Mutating a minibinder against an ANTAR domain-containing protein

The target is an ANTAR domain-containing protein from Streptomyces umbrinus, possibly represented here by a single domain. Its site is a mostly helical surface where alanines and leucines lie among polar side chains, and a 78-residue minibinder meets it chiefly through helices 1 and 2.

Target sequence: MPSREAQQLRRAMKSRPTIDMARGILMTACSCNPDDAWELLVAVSQNSNTKLHEVAEAVVATTTRQEPMPKKFQQHLATALAAGRRD

Starting binder: PPTHPAVIIIENLIGAALEGGPEVVEATIDVARKALARLTDPRTIRQIEDLLRGWAKKDSRAIQLVKNLLEESARARA

Backbone model:
């Protein structure tokens, strides 16, 4: 039986391409570095109680489907960006 | 050609700013300033400028900030 850590790693690897695409989109859209983009995704995921890969899919959809993110993600992204400016 | 991600994200941030406090307003301006300083595609720049002008019509907090940013951007490109 795989450990909890192994299960989490496996899940992250399955969603790695989507997460990487979302980071690239945020870097380009928000003019930020890769670590900042990661922190934005994590902040939105944590604050919206939504799995990281689902947040990443919403970000990728802005590029592939030309549609806004769900309103709750918009609010949490804006808040995370505002918090980063003070830090 | 597809819409640049910066246009879509700035539109999202404006939506959040209309319902948010002054810190969201400043973050939105900061993202827009960085995009306008970096991007060179005239179509993308025009789209961002149109979004900002639309925001200033809806939100009095944005009027002077957007005016200043658009003047700054125009001067840099002249």

All structures and binding effects here are computed rather than measured, and may be mistaken. Each candidate is made from, and compared with, the best design so far, called the template. Residues belong to the binder unless marked as the target's.

1. The first candidate changes leucine 13 to lysine and glycine 15 to serine. In helix 1, Leu13 rests against target Ala78 and Leu81, while Gly15 grazes target Gln75. Together the mutations yield a far looser predicted binder. No reliable arrangement of the complex emerges. A charge on this nonpolar patch is a plausible cause, although the serine may contribute.

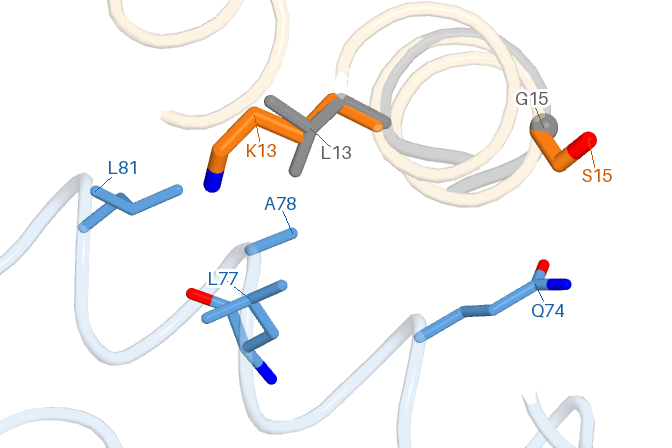
Leucine 13 to lysine and glycine 15 to serine, overlaid on the template's pose near target Leu77, Ala78 and Leu81, with old side chains gray, new ones orange and target residues blue. Dashes in these pictures mark polar contacts in a single prediction; the text follows the consensus of the predictions, so the two can differ.

2. Valine 31 to lysine alters a helix 2 residue that lies against target Leu81. The predicted effect is strongly unfavorable. The binder's placement becomes uncertain, probably because a long, charged side chain suits this snug hydrophobic contact poorly.

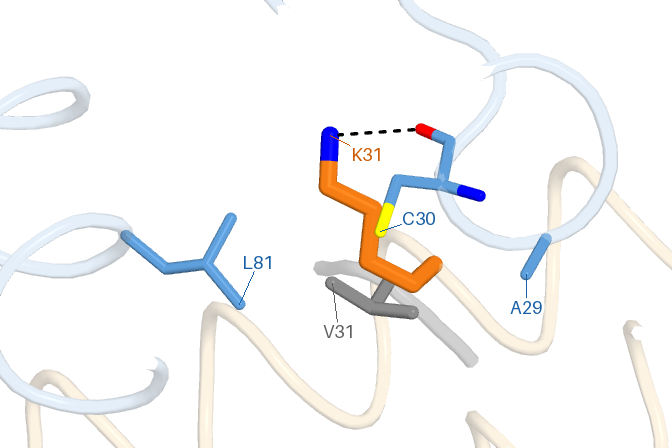
Valine 31 to lysine, beside target Ala29, Cys30 and Leu81.

3. Proline 2 to alanine is paired with alanine 35 to leucine. Pro2, in the opening loop, has no lasting target contact; Ala35, in helix 2, brushes target Ser31. Should both be adopted, the target is expected to be held much more weakly. No dependable complex is modelled. Leucine may crowd the target, but this candidate cannot separate the two effects.

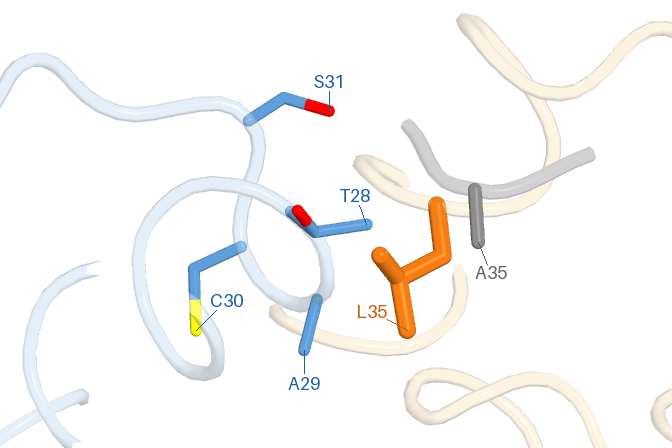
Alanine 35 to leucine, near target Thr28, Ala29, Cys30 and Ser31.

4. Alanine 6 to glycine removes a helix 1 methyl group that sits against target Ala29. The mutation renders the binder less potent in predicted binding. Glycine scarcely reaches Ala29, and its flexibility may also loosen the helix.

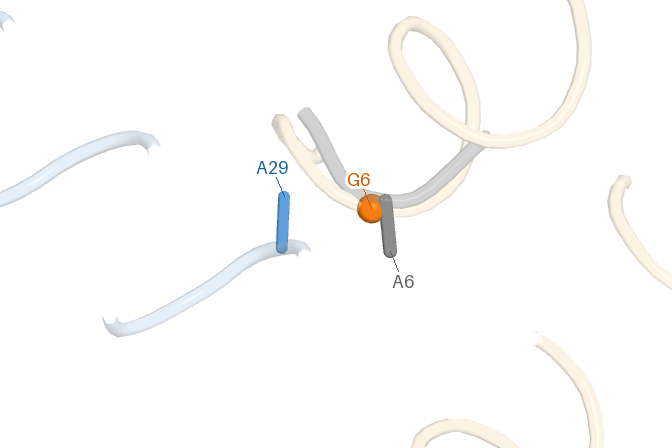
Alanine 6 to glycine, opposite target Ala29.

5. Aspartate 30 to glutamate lengthens an acidic helix 2 side chain that leans on target Arg85. It yields a looser predicted binder. Glutamate keeps both the charge and the contact, so the contacts do not explain the decline; the shorter side chain may simply fit better.

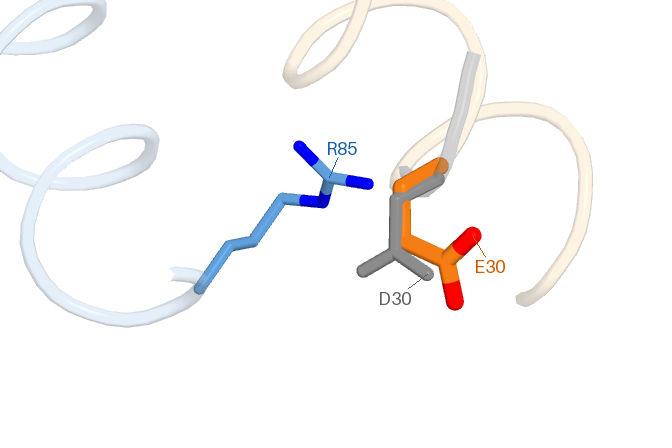
Aspartate 30 to glutamate, beside target Arg85.

6. Arginine 38 to serine replaces a helix 2 residue that hydrogen-bonds to target Ser31 and the backbone of target Thr28. The computed effect is unfavorable. The binder has no well-defined position, and serine is presumably too short to make the same bonds.

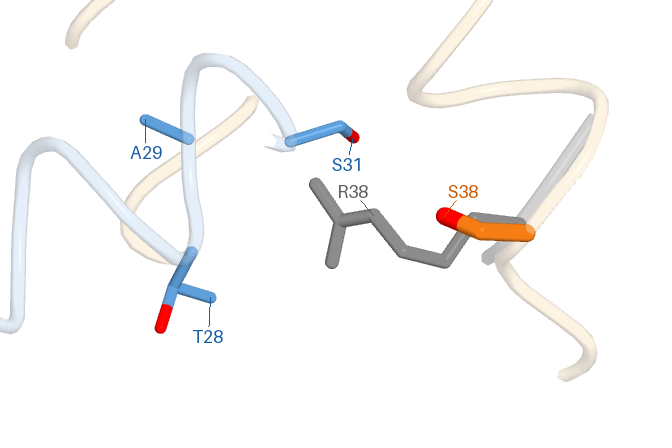
Arginine 38 to serine, near target Thr28, Ala29 and Ser31.

7. This candidate combines leucine 13 to proline with glutamate 26 to tyrosine. Leu13 covers target Ala78 and Leu81, and Glu26, in helix 2, only skims target Arg85. With both adopted, the predicted hold is far weaker. The complex cannot be modelled with confidence. Proline, like lysine, gives up leucine's hydrophobic fit and may also distort the helix, though tyrosine's share is unknown.

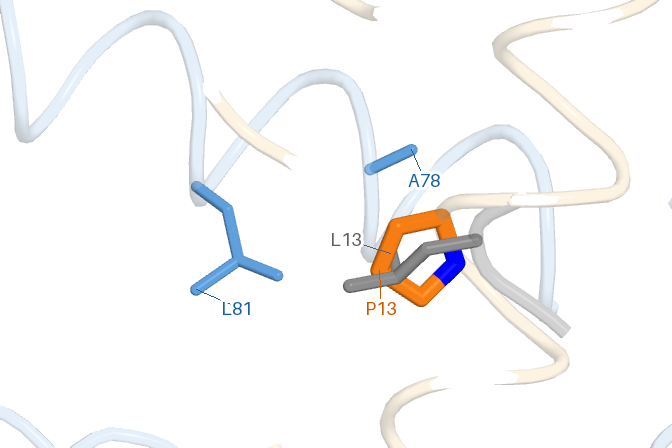
Leucine 13 to proline, facing target Ala78 and Leu81.

8. Proline 5 to alanine accompanies aspartate 30 to asparagine. Pro5, at the start of helix 1, lightly touches target Ile25, Ala29 and Thr63; Asp30 meets target Arg85. The pair renders the binder much less potent in predicted binding. Its position is unresolved. Losing proline's rigidity, the negative charge beside Arg85, or both could be responsible.

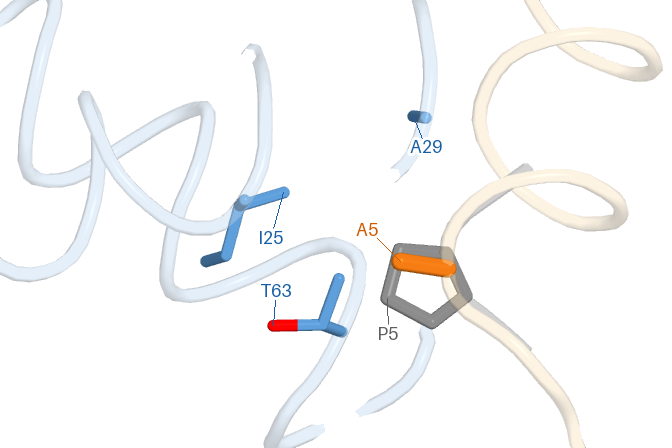
Proline 5 to alanine, near target Ile25, Ala29 and Thr63.

9. Aspartate 30 to proline again changes the partner of target Arg85. It yields a far looser predicted binder, with no trustworthy placement. Proline removes the charge and cannot donate a backbone hydrogen bond, so it likely disturbs helix 2 as well as the contact.

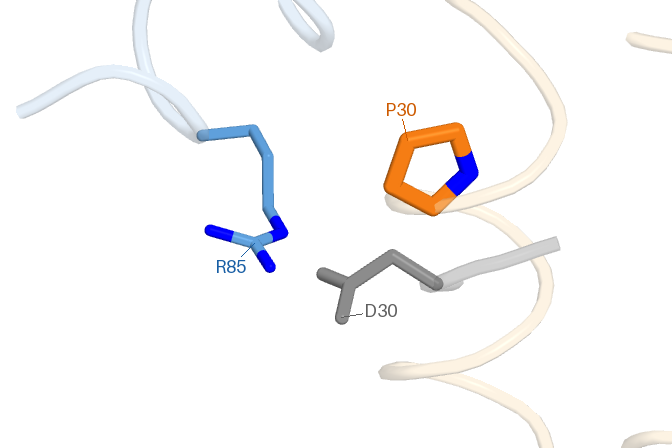
Aspartate 30 to proline, beside target Arg85.

10. Alanine 6 to methionine comes with glutamate 19 to aspartate, both in helix 1. Ala6 abuts target Ala29, while Glu19 has glancing contacts with target Lys71 and Gln75. The predicted effect is strongly unfavorable. No clear binding arrangement results. Methionine may be too bulky where glycine seemed too small, but the shortened acid could also matter.

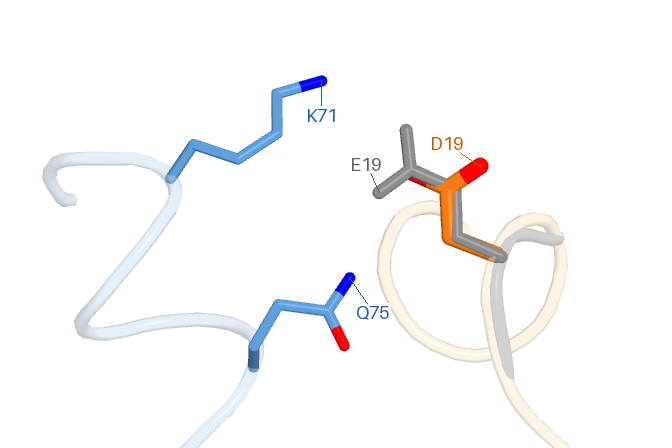
Glutamate 19 to aspartate, overlaid on the template's pose near target Lys71 and Gln75.

11. Proline 2 to alanine now appears alone, at a loop position without a persistent target contact. Should it be adopted, the target is expected to be held more weakly. Alanine makes no lasting contact either, leaving the decline unexplained. The loss is smaller than in candidate 3, suggesting that Leu35 adds a penalty there.

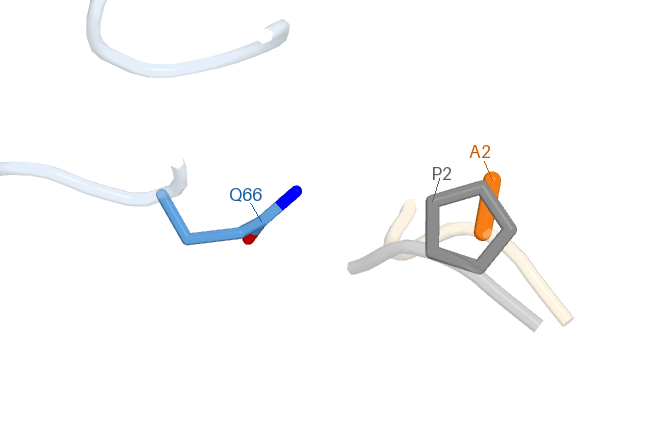
Proline 2 to alanine, with target Gln66.

12. Asparagine 12 to histidine changes a helix 1 residue that hydrogen-bonds to the backbone of target Met69 and both bonds to and rests on target Gln74. It renders the binder much more potent in predicted binding. Histidine keeps the backbone bond, loses the bond to Gln74, and lies against target Pro68, Met69 and Gln74. Its ring probably fills the space beside this target loop better. This candidate becomes the template.

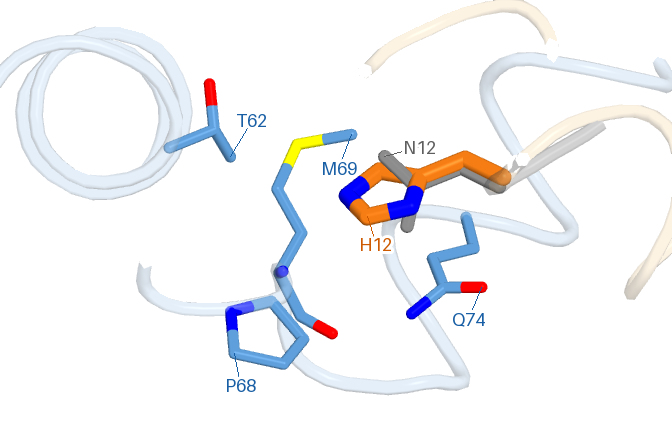
Asparagine 12 to histidine, among target Thr62, Pro68, Met69 and Gln74.

13. Lysine 58 to arginine alters a helix 3 residue with no regular target contact. It yields a binder predicted to be about equivalent to the template. Arginine likewise stays off the interface and preserves the charge, which likely explains the tolerance. The template keeps Lys58.

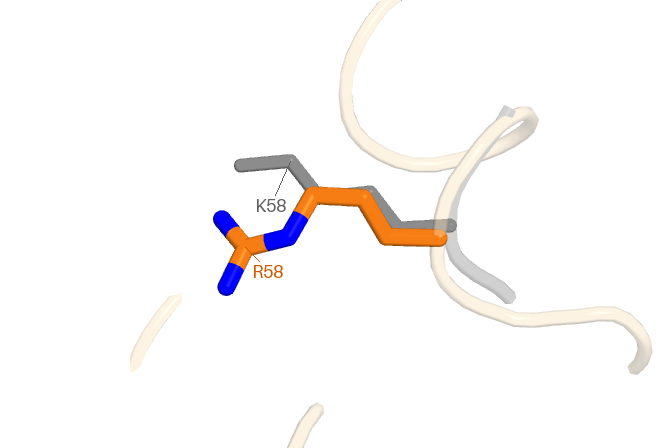
Lysine 58 to arginine, with no target residue near enough to draw.

14. Histidine 12 to glutamine is combined with serine 73 to alanine. His12 touches target Pro68, Met69 and Gln74 and bonds to the Met69 backbone; Ser73, in helix 4, lies off the interface. The predicted effect is strongly favorable. Gln12 hydrogen-bonds to target Thr62, Gln74 and the Met69 backbone. Leu13 gains contact with target Leu77 and Val24 with target Ala78, while Ala6 loses target Ala29 and Ile9 loses Leu77. The wider bonding network is a likely reason, although Ala73, still clear of the target, may stabilize its helix. Both mutations enter the template.

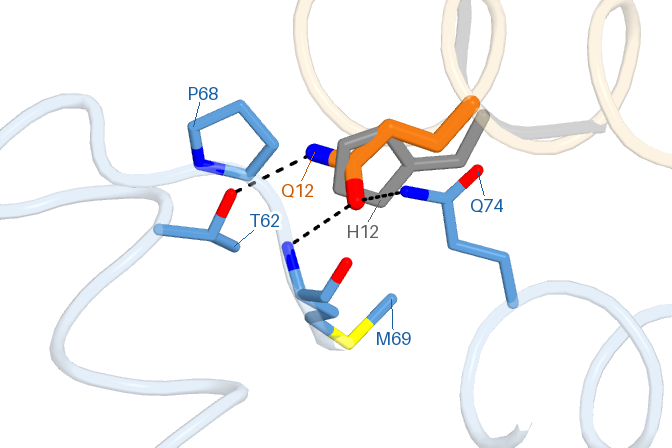
Histidine 12 to glutamine, among target Thr62, Pro68, Met69 and Gln74.

15. Glutamine 12 to tryptophan replaces the amide linking target Thr62, Met69 and Gln74. Should it be adopted, the predicted hold is far weaker. Tryptophan presses against those residues and target Leu77, but forms none of the hydrogen bonds. Pro5, Leu13 and Val31 lose contact with target Thr63, Leu77 and Leu81, respectively, suggesting that the large ring displaces the binder.

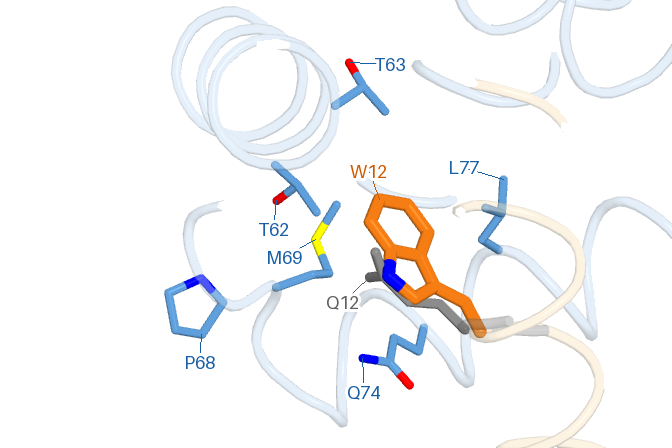
Glutamine 12 to tryptophan, near target Thr62, Met69, Gln74 and Leu77.

16. Glutamine 12 to asparagine is paired with glycine 54 to arginine. Gln12 bonds to target Thr62, Met69 and Gln74; Gly54, in helix 3, has no stable target contact. The pair renders the binder much less potent in predicted binding. Asn12 keeps the bonds to Met69 and Gln74 but misses Thr62. Ala16 gains target Gln74, and Pro5 loses target Thr63. Asparagine's shorter reach fits the earlier results, though Arg54, also off the interface, may contribute.

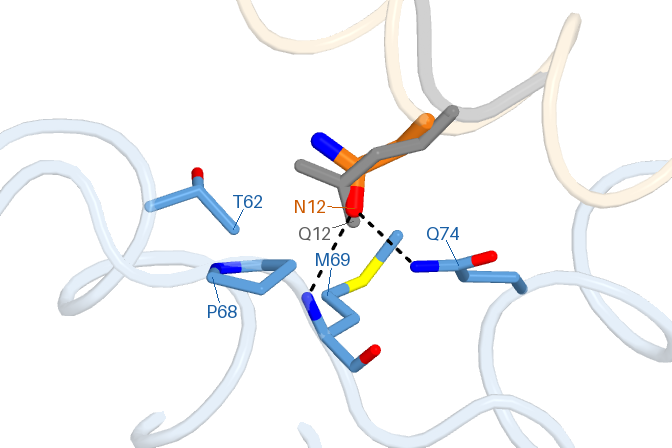
Glutamine 12 to asparagine, among target Thr62, Pro68, Met69 and Gln74.

17. Histidine 4 to phenylalanine accompanies valine 31 to isoleucine. His4, in the opening loop, grazes target Thr28, and Val31 rests on target Leu81. Together they yield a far looser predicted binder. Phe4 makes no lasting contact, while Ile31 reaches target Cys30 as well as Leu81. Ala16 gains target Gln74, but Pro5 and Ile8 lose target Thr63, and Gln12 loses its bond to target Thr62. Either larger side chain might shift helix 1.

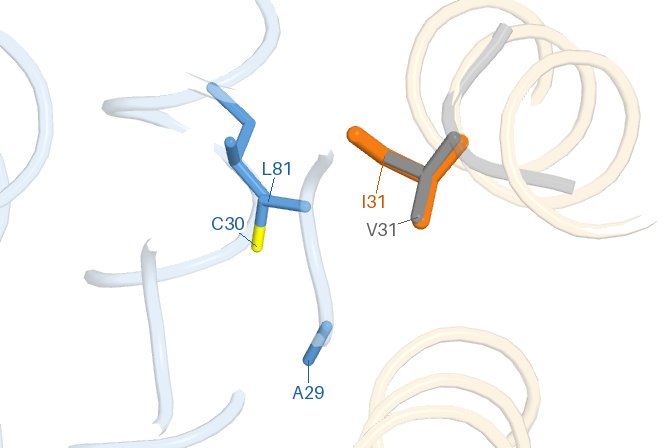
Valine 31 to isoleucine, beside target Ala29, Cys30 and Leu81.

The best design is candidate 14, which differs from the start by asparagine 12 to glutamine and serine 73 to alanine. It is predicted to bind far better, with a confidently modelled interface.

Final binder: PPTHPAVIIIEQLIGAALEGGPEVVEATIDVARKALARLTDPRTIRQIEDLLRGWAKKDSRAIQLVKNLLEEAARARA

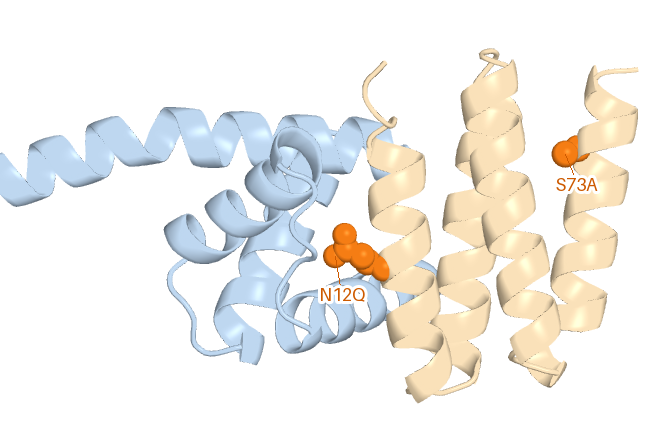
The final complex, with the target pale blue, the binder pale orange and side chains that differ from the start as orange spheres.

For this target, the predictions favor a closely fitted nonpolar center flanked by polar contacts. Leu13 and Val31 cover target Leu81, with Leu13 also meeting target Leu77 and Ala78. Ile8, Ile9, Ala16, Val24 and Ala27 extend the packing, although they are not varied here.

At position 12, the predictions favor a medium-length polar side chain that can bond to the backbone of target Met69. Glutamine, which also reaches target Thr62 and Gln74, appears in the best design, and histidine outperforms asparagine. Along helix 2, they favor the short acid Asp30 beside target Arg85 and the long hydrogen-bond donor Arg38 beside target Thr28 and Ser31. Pro2 and Ala6 are also worth keeping.

They disfavor lysine at 31, proline at 30 and tryptophan at 12. Less certainly, because these mutations come in pairs, they also disfavor charge or proline at 13 and added bulk at 6, 31 or 35.